The starting design, a 78-residue minibinder, lay with its second and third helices against a largely helical surface of its target, a sigma-70 family RNA polymerase sigma factor from the Terrabacteria group.

Target sequence, possibly a single domain: MNDAEYAQVVVMFEELASLPGGDARCERLRTQLIESCLPLTRHIALRYRGRGQAHEDLVQAASVGLVSAVNRFDLAKGKDFLAFAIPTMMGEVRKHFRDRGWD

Starting binder sequence: EDAAEEIEEIMEKGIEAFEEAIEENGISEEEIEKIIEELLHKAVEIAKKMGMSPEEIIDVAAKFYEILEEIIERIREE

Folding the sequences together gives this model.
Amino acid sequence: MNDAEYAQVVVMFEELASLPGGDARCERLRTQLIESCLPLTRHIALRYRGRGQAHEDLVQAASVGLVSAVNRFDLAKGKDFLAFAIPTMMGEVRKHFRDRGWD
Amino acid sequence: EDAAEEIEEIMEKGIEAFEEAIEENGISEEEIEKIIEELLHKAVEIAKKMGMSPEEIIDVAAKFYEILEEIIERIREE
């Protein structure tokens, strides 16, 4: 993900914040946000390679964190989605290792 | 330049606070995860302000996380 792609993510969060709760566009925007950020989950999974877990299982764990971060992120409270999302995704990867045991 | 030194200083201070918190307050998995998330949140904010790309920020955060995990394992063995 480059700076231009991240700027679009920020715009999508701004749009999401402008919508009333329960608006059908909210779920479409959340889906788009998740899809735009999927490369981050793959990058995180690469950082944990070679530790006894399959790459796609790590991508899935990081993706759980991404979905949680997109659903929980409050633009009004936080200044930066990445500062919220990265620890959340890494936390899910760490939980994945804890639940299955570290090699 | 000065950015790299600032990140290292924040990581060093974060590691010290992490070790003190674990040694003084005991260890629950929930508390450890919360402390790690708070430390990573601060590191990511600083890296972002320094103009690092999202992938560079992930690399810094992952390295910091690895150090914290090693500290946890060392302390649990003791």
């Amino acid at each position: 993900m480059n700076d231009a792609e991240y700027a679009q993510v920020v715009v999508m969060f701004e749009e999401l914040a402008s919508l009333p709760g329960g608006d059908a566009r909210c779920e479409r925007l959340r889906t788009q946000l998740i899809e735009s950020c999927l490369p981050l989950t793959r990058h995180i999974a690469l950082r944990y390679r070679g530790r006894g877990q399959a790459h796609e299982d790590l991508v899935q764990a990081a993706s759980v964190g991404l979905v949680s971060a997109v659903n929980r992120f409050d633009l009004a409270k936080g200044k930066d989605f990445l500062a919220f999302a990265i620890p959340t995704m890494m936390g899910e990867v760490r939980k994945h290792f804890r639940d299955r045991g570290w090699d | 330049e000065d950015a790299a030194e600032e990140i290292e200083e924040i990581m060093e201070k974060g590691i010290e606070a992490f070790e003190e918190a674990i040694e003084e307050n005991g260890i629950s998995e929930e508390e450890i995860e919360k402390i790690i998330e708070e430390l990573l949140h601060k590191a990511v904010e600083i890296a972002k302000k320094m103009g690092m790309s999202p992938e560079e920020i992930i690399d810094v955060a992952a390295k910091f996380y690895e150090i914290l995990e090693e500290i946890i394992e060392r302390i649990r063995e003791e």

Every structure and every effect on binding described here was computed rather than measured.

On binder helix 2, Leu40, His41 and Val44 covered a patch formed by target Leu82, Ala83, Ile86 and Pro87, while Lys48 paired with target Asp80. On helix 3, Ile58 nestled among target Leu40, His43, Ile44 and Ile86, and Asp59 hydrogen-bonded to target His43. Further along, binder Tyr65 lay against target Met90 and Arg94, and nearby glutamates formed salt bridges with target arginines. Below, residues belong to the binder unless marked as the target's.

## Candidate 1

Mutating glutamate 29 to aspartate and leucine 40 to alanine left predicted binding about the same. Glu29 had only grazed target Arg94. Alanine lost the leucine's contact with target Pro87, but His41 and Val44 now met that proline, perhaps compensating. The starting design remained the baseline.

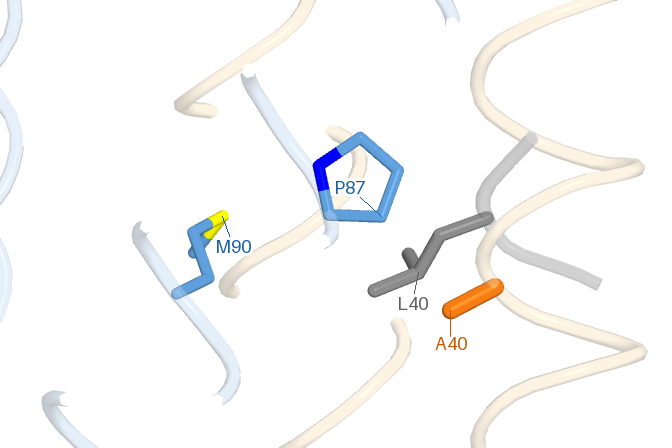
Leucine 40 to alanine near target Pro87 and Met90, with the old side chain gray, the new one orange and target residues blue. Here and below, any dashes link polar atoms that lie close in one sampled model; some don't hold up in repeat predictions, and the text doesn't count them.

## Candidate 2

Asparagine 25 to tyrosine with glutamate 69 to methionine made no appreciable predicted difference, and neither was kept. Loop position 25 had no lasting target contact either way. Methionine gave up salt bridges to target Arg51 and Arg94 but still leaned on the latter, suggesting those charge pairs were dispensable here.

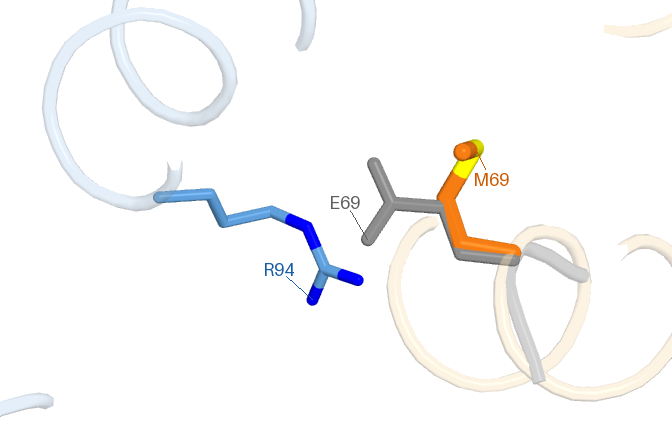
Glutamate 69 to methionine beside target Arg94, with the old binder overlaid on the new pose.

## Candidate 3

With histidine 41 to glutamine and valine 44 to phenylalanine, predicted binding held level, so the baseline stood. Glutamine preserved the hydrogen bond to the backbone of target Ala83. The larger phenylalanine touched target Pro87 instead of Leu82, and the salt bridge from Lys48 to target Asp80 disappeared.

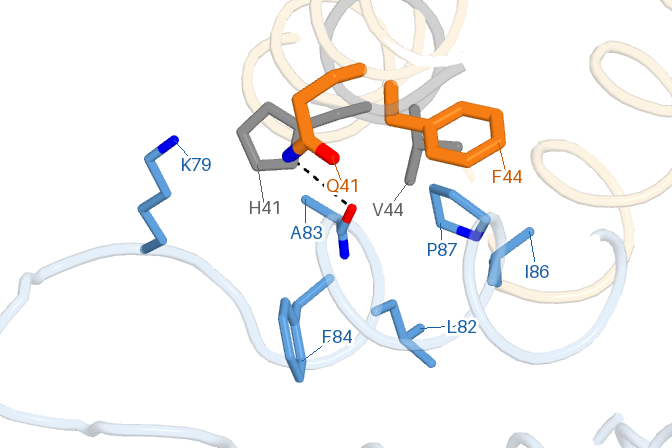
Valine 44 to phenylalanine and histidine 41 to glutamine near target Leu82, Ala83, Ile86 and Pro87.

## Candidate 4

Isoleucine 36 to glutamine and isoleucine 58 to valine were predicted to be neutral together and were not retained. Position 36 lost only a glancing contact with target Arg94. Valine, one carbon smaller than isoleucine, no longer reached target Leu40 but still met target His43, Ile44 and Ile86, apparently enough.

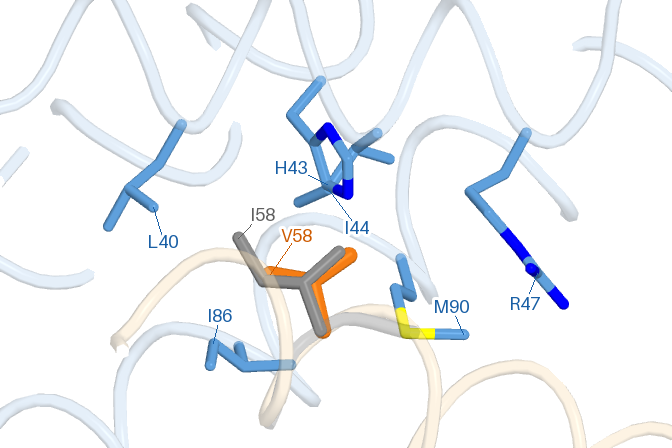
Isoleucine 58 to valine among target Leu40, His43, Ile44 and Ile86.

## Candidate 5

Changing leucine 40 to arginine and isoleucine 57 to valine brought neither a predicted gain nor a loss, leaving the baseline in place. Arginine still rested on target Pro87, plausibly through its hydrocarbon stem. Position 57 traded one nonpolar partner for another, target Ile86 for Leu82.

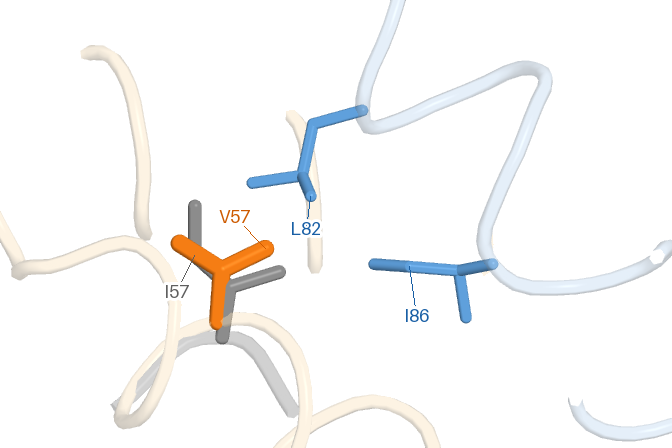
Isoleucine 57 to valine beside target Leu82 and Ile86.

## Candidate 6

Glutamate 37 to glutamine and histidine 41 to asparagine produced a predicted gain. Where glutamate had only brushed target Pro87, glutamine settled against it and hydrogen-bonded to its backbone. An amide can donate a hydrogen bond to a backbone carbonyl, which a charged carboxylate cannot. Asn41 maintained the bond to target Ala83, and Lys48 added contact with target Leu82. The new bond may have helped, though neither mutation was tested alone. Both entered the baseline.

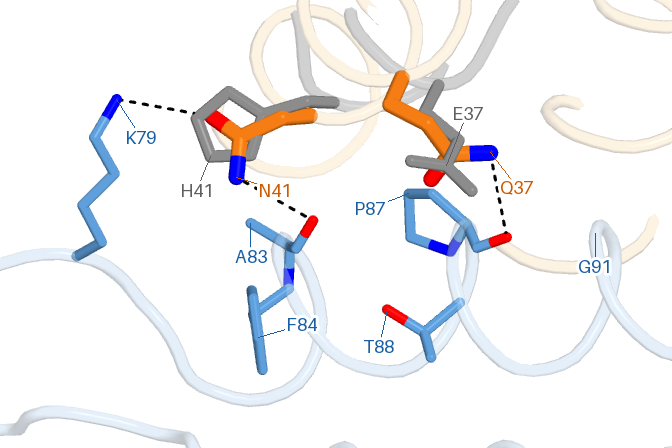
Histidine 41 to asparagine and glutamate 37 to glutamine near target Ala83, Phe84, Pro87 and Thr88.

## Candidate 7

Isoleucine 58 to methionine with alanine 61 to histidine was predicted to weaken binding greatly, and the pair was dropped. Ile58 had occupied a mostly nonpolar hollow and Ala61 had touched target Met90. The mutant could not be placed reliably on the target, so there were no trustworthy new contacts to explain the result.

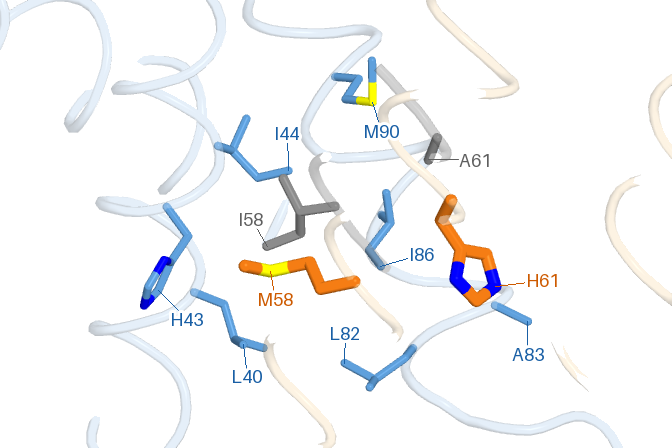
Isoleucine 58 to methionine and alanine 61 to histidine with target Leu40, His43, Ile86 and Met90.

## Candidate 8

After valine 44 to aspartate and proline 54 to phenylalanine, predicted binding was weaker, and the baseline held. Aspartate replaced valine's nonpolar contacts with a negative charge near target Asp80, a likely source of repulsion, and Asn41 lost its backbone bond. Phe54 kept target Met1 but exchanged target Leu82 for Leu40, so it may also have contributed.

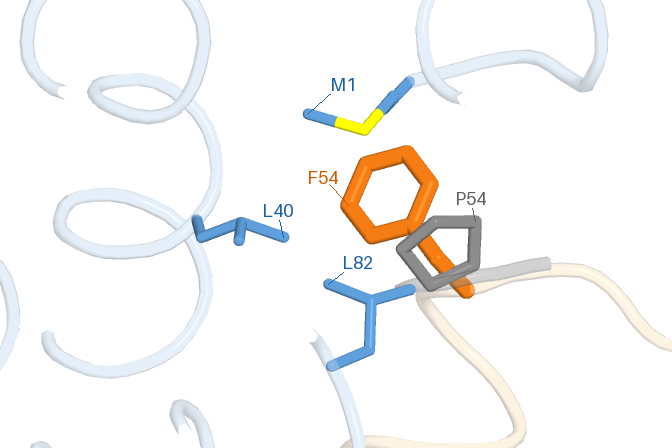
Proline 54 to phenylalanine near target Met1, Leu40 and Leu82.

## Candidate 9

Aspartate 59 to alanine and glutamate 66 to valine gave a large predicted loss and were discarded. Alanine could not hydrogen-bond to target His43, and valine touched target Tyr48 in place of the salt bridge to target Arg51. Stripping two acids from beside this arginine-rich surface probably hurt, although their shares could not be separated.

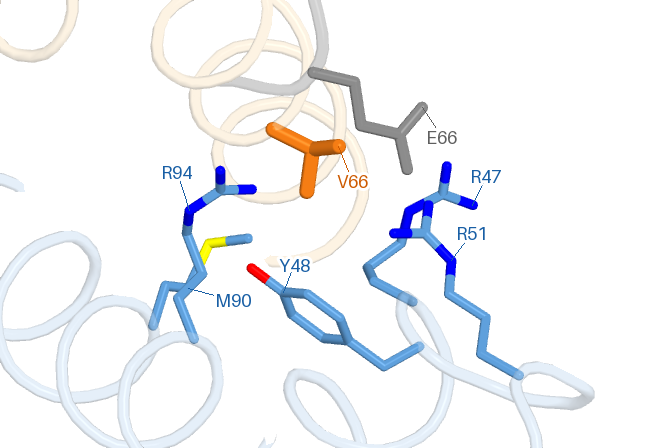
Glutamate 66 to valine near target Arg47, Tyr48 and Arg51.

## Candidate 10

On its own, alanine 62 to glutamate was predicted to weaken binding, so alanine stayed. The longer side chain kept target Arg47 and reached target Tyr48 and Met90, yet formed no salt bridge. Enclosing a charge without pairing it may have outweighed the extra contact. Asn41 also lost its bond to target Ala83.

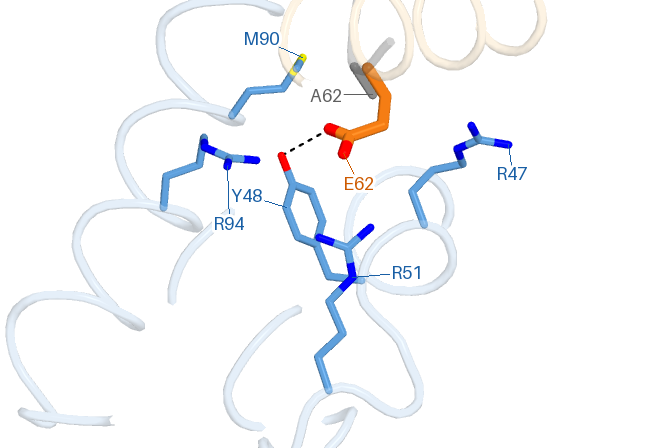
Alanine 62 to glutamate among target Arg47, Tyr48 and Met90.

## Candidate 11

With glutamate 45 to arginine and proline 54 to isoleucine, predicted binding was stronger. Arg45 retained target Ala83 and also lay against target Asp80, where a positive residue may suit better than a negative one, though no salt bridge appeared. Ile54 met target Met1 and Leu82, as proline had. Nearby, Ile58 gained target Arg47, while Glu55 lost its hydrogen bonds. Either mutation could have been responsible, and both joined the baseline.

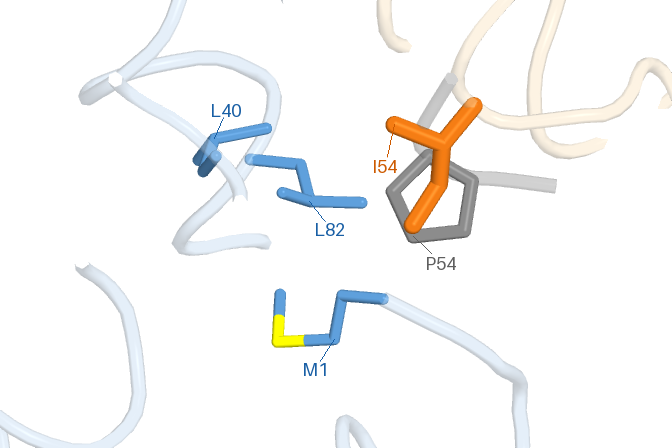
Proline 54 to isoleucine near target Met1, Leu40 and Leu82.

## Candidate 12

Leucine 40 to alanine, this time alone, caused a steep predicted loss and was not kept. The binder repositioned, Ala40 met target Ala83 instead of Pro87, and Gln37 lost its bonds to the backbone of target Pro87 and Thr88. The same mutation had been tolerated in candidate 1, so leucine's bulk may have mattered more in the newer arrangement.

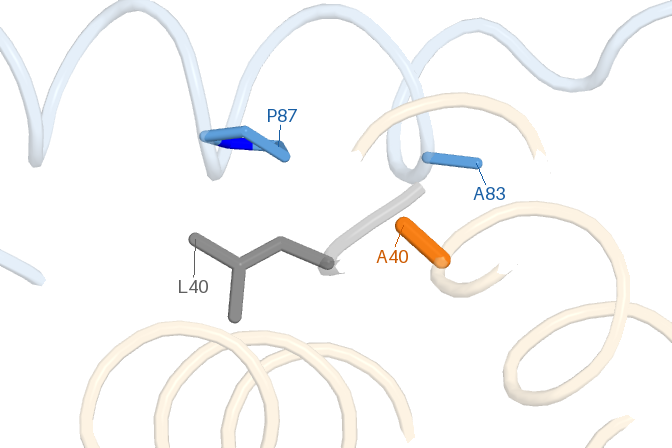
Leucine 40 to alanine beside target Ala83 and Pro87.

## Candidate 13

Glutamine 37 to histidine plus valine 44 to alanine led to weaker predicted binding, and the baseline was unchanged. As the binder moved, histidine rested against target Phe84 and Pro87 without glutamine's hydrogen bonds. Alanine lost target Ile86 and only skimmed target Asp80 and Ala83. Either change could account for the decline.

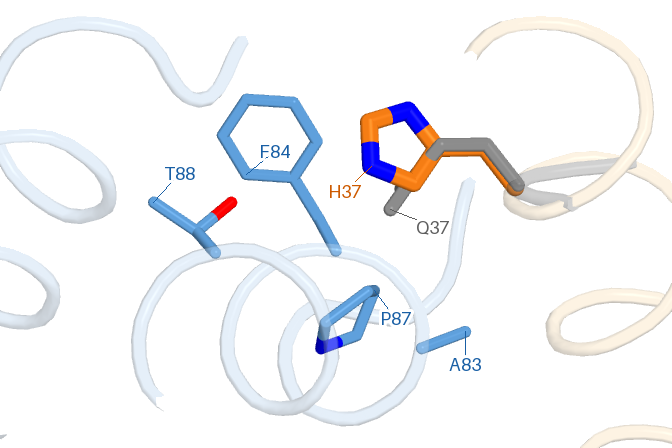
Glutamine 37 to histidine near target Phe84, Pro87 and Thr88, with the old binder overlaid on the new pose.

## Candidate 14

Valine 44 to methionine and tyrosine 65 to serine were predicted to weaken binding sharply and were set aside. Tyrosine had spanned target Met90, Gly91 and Arg94, whereas little serine reached only the first. Met44 swapped target Ile86 for Leu82, and the binder resettled, breaking Gln37's backbone bonds. Losing the ring's broad surface was a plausible cause, but was not isolated.

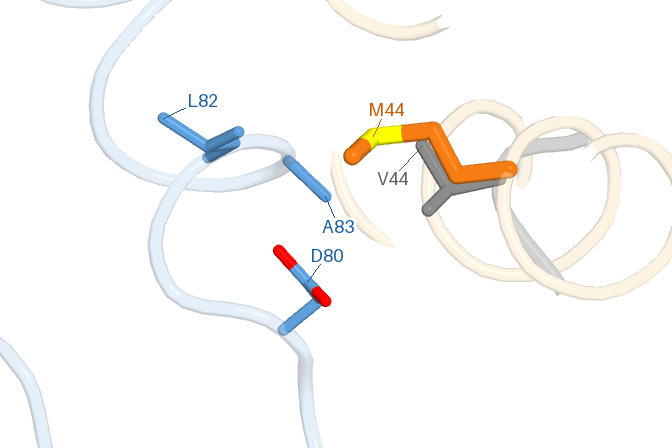
Valine 44 to methionine near target Asp80, Leu82 and Ala83, with the old binder overlaid on the new pose.

## Candidate 15

Shortening glutamate 69 to aspartate brought a predicted loss, so glutamate remained. In this baseline it had bridged to target Arg94 and Arg98, while aspartate reached only the former. Gln37 and Asn41 also lost their backbone bonds. Because methionine was tolerated here in candidate 2, these distant changes may have mattered more than the missing salt bridge.

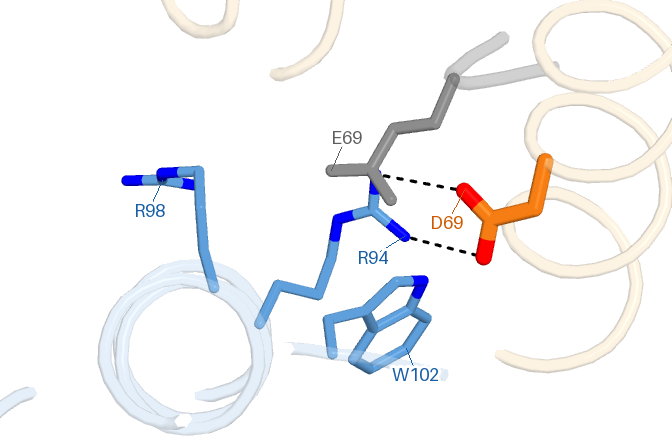
Glutamate 69 to aspartate near target Arg94, Arg98 and Trp102.

## Candidate 16

Tyrosine 65 to phenylalanine left predicted binding essentially unchanged and was not adopted. The ring still covered target Met90, Gly91 and Arg94, suggesting that the hydroxyl added little. Gln37 redirected its hydrogen bonding to the backbone of target Phe84.

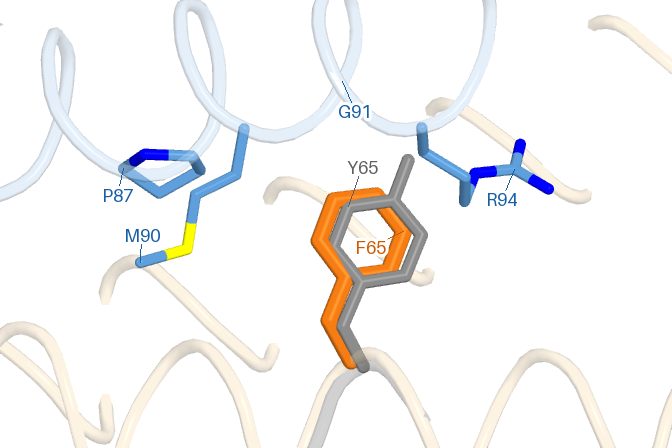
Tyrosine 65 to phenylalanine near target Pro87, Met90, Gly91 and Arg94.

## Candidate 17

Following valine 44 to isoleucine and alanine 62 to proline, predicted binding was much weaker, and neither was carried forward. Pro62 touched target Arg47 and Met90 just as alanine had, but proline lacks the backbone hydrogen that a helix relies on and may have distorted helix 3. The binder also sat differently, with Ile44 off target Ile86 and Asn41 no longer bonded to target Ala83.

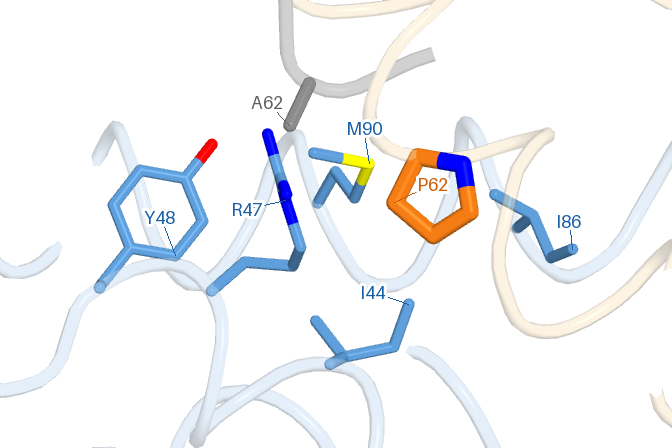
Alanine 62 to proline near target Arg47, Tyr48 and Met90.

## Candidate 18

Alanine 61 to leucine was predicted to strengthen binding and entered the baseline. Alanine had touched target Met90, while leucine reached target Leu82 and Ile86, probably filling nonpolar space more completely. The binder adjusted its position, and Gln37 left target Pro87 and Thr88 to bond with the backbone of target Ala83. As the sole mutation, leucine earned the credit, including any benefit from that rearrangement.

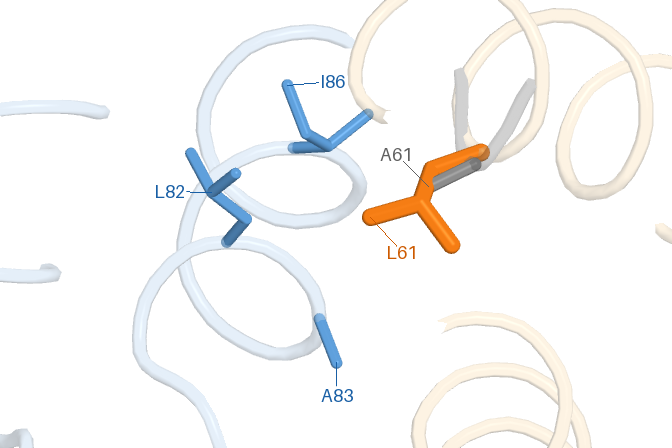
Alanine 61 to leucine near target Leu82, Ala83 and Ile86, with the old binder overlaid on the new pose.

## What the target favored

Candidate 18 was the best design, with far stronger predicted binding than the start and a confidently modelled interface. It carried the new residues Gln37, Asn41, Arg45, Ile54 and Leu61.

Final binder sequence: EDAAEEIEEIMEKGIEAFEEAIEENGISEEEIEKIIQELLNKAVRIAKKMGMSIEEIIDVLAKFYEILEEIIERIREE

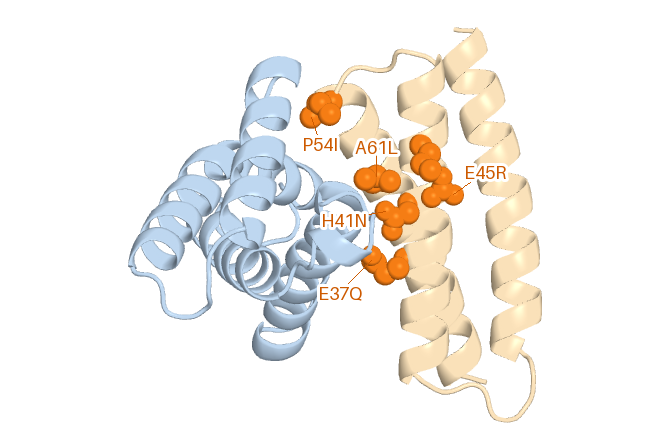
The whole final complex, with the target pale blue, the binder pale orange and side chains that differ from the start as orange spheres.

The predictions favored a nonpolar center, with Ile54, Ile58 and Leu61 gathered around target Leu82, Leu40 against target Ala83 and Pro87, and tyrosine or phenylalanine at 65 over target Met90. Around it, the favored design placed amides at 37 and 41 to hydrogen-bond with the target backbone and carried positive residues at 45 and 48, the latter paired with target Asp80. Its acids at 59, 66 and 73 engaged target His43, Arg47 and Arg94, respectively.

On the baselines tested, the predictions disfavored alanine at 40, glutamate in place of the small alanine at 62, and aspartate at 69. Less certainly, because the mutations came in pairs, they argued against an acid at 44, histidine at 37, proline at 62, serine at 65, methionine at 58 combined with histidine at 61, and removing the acids at both 59 and 66.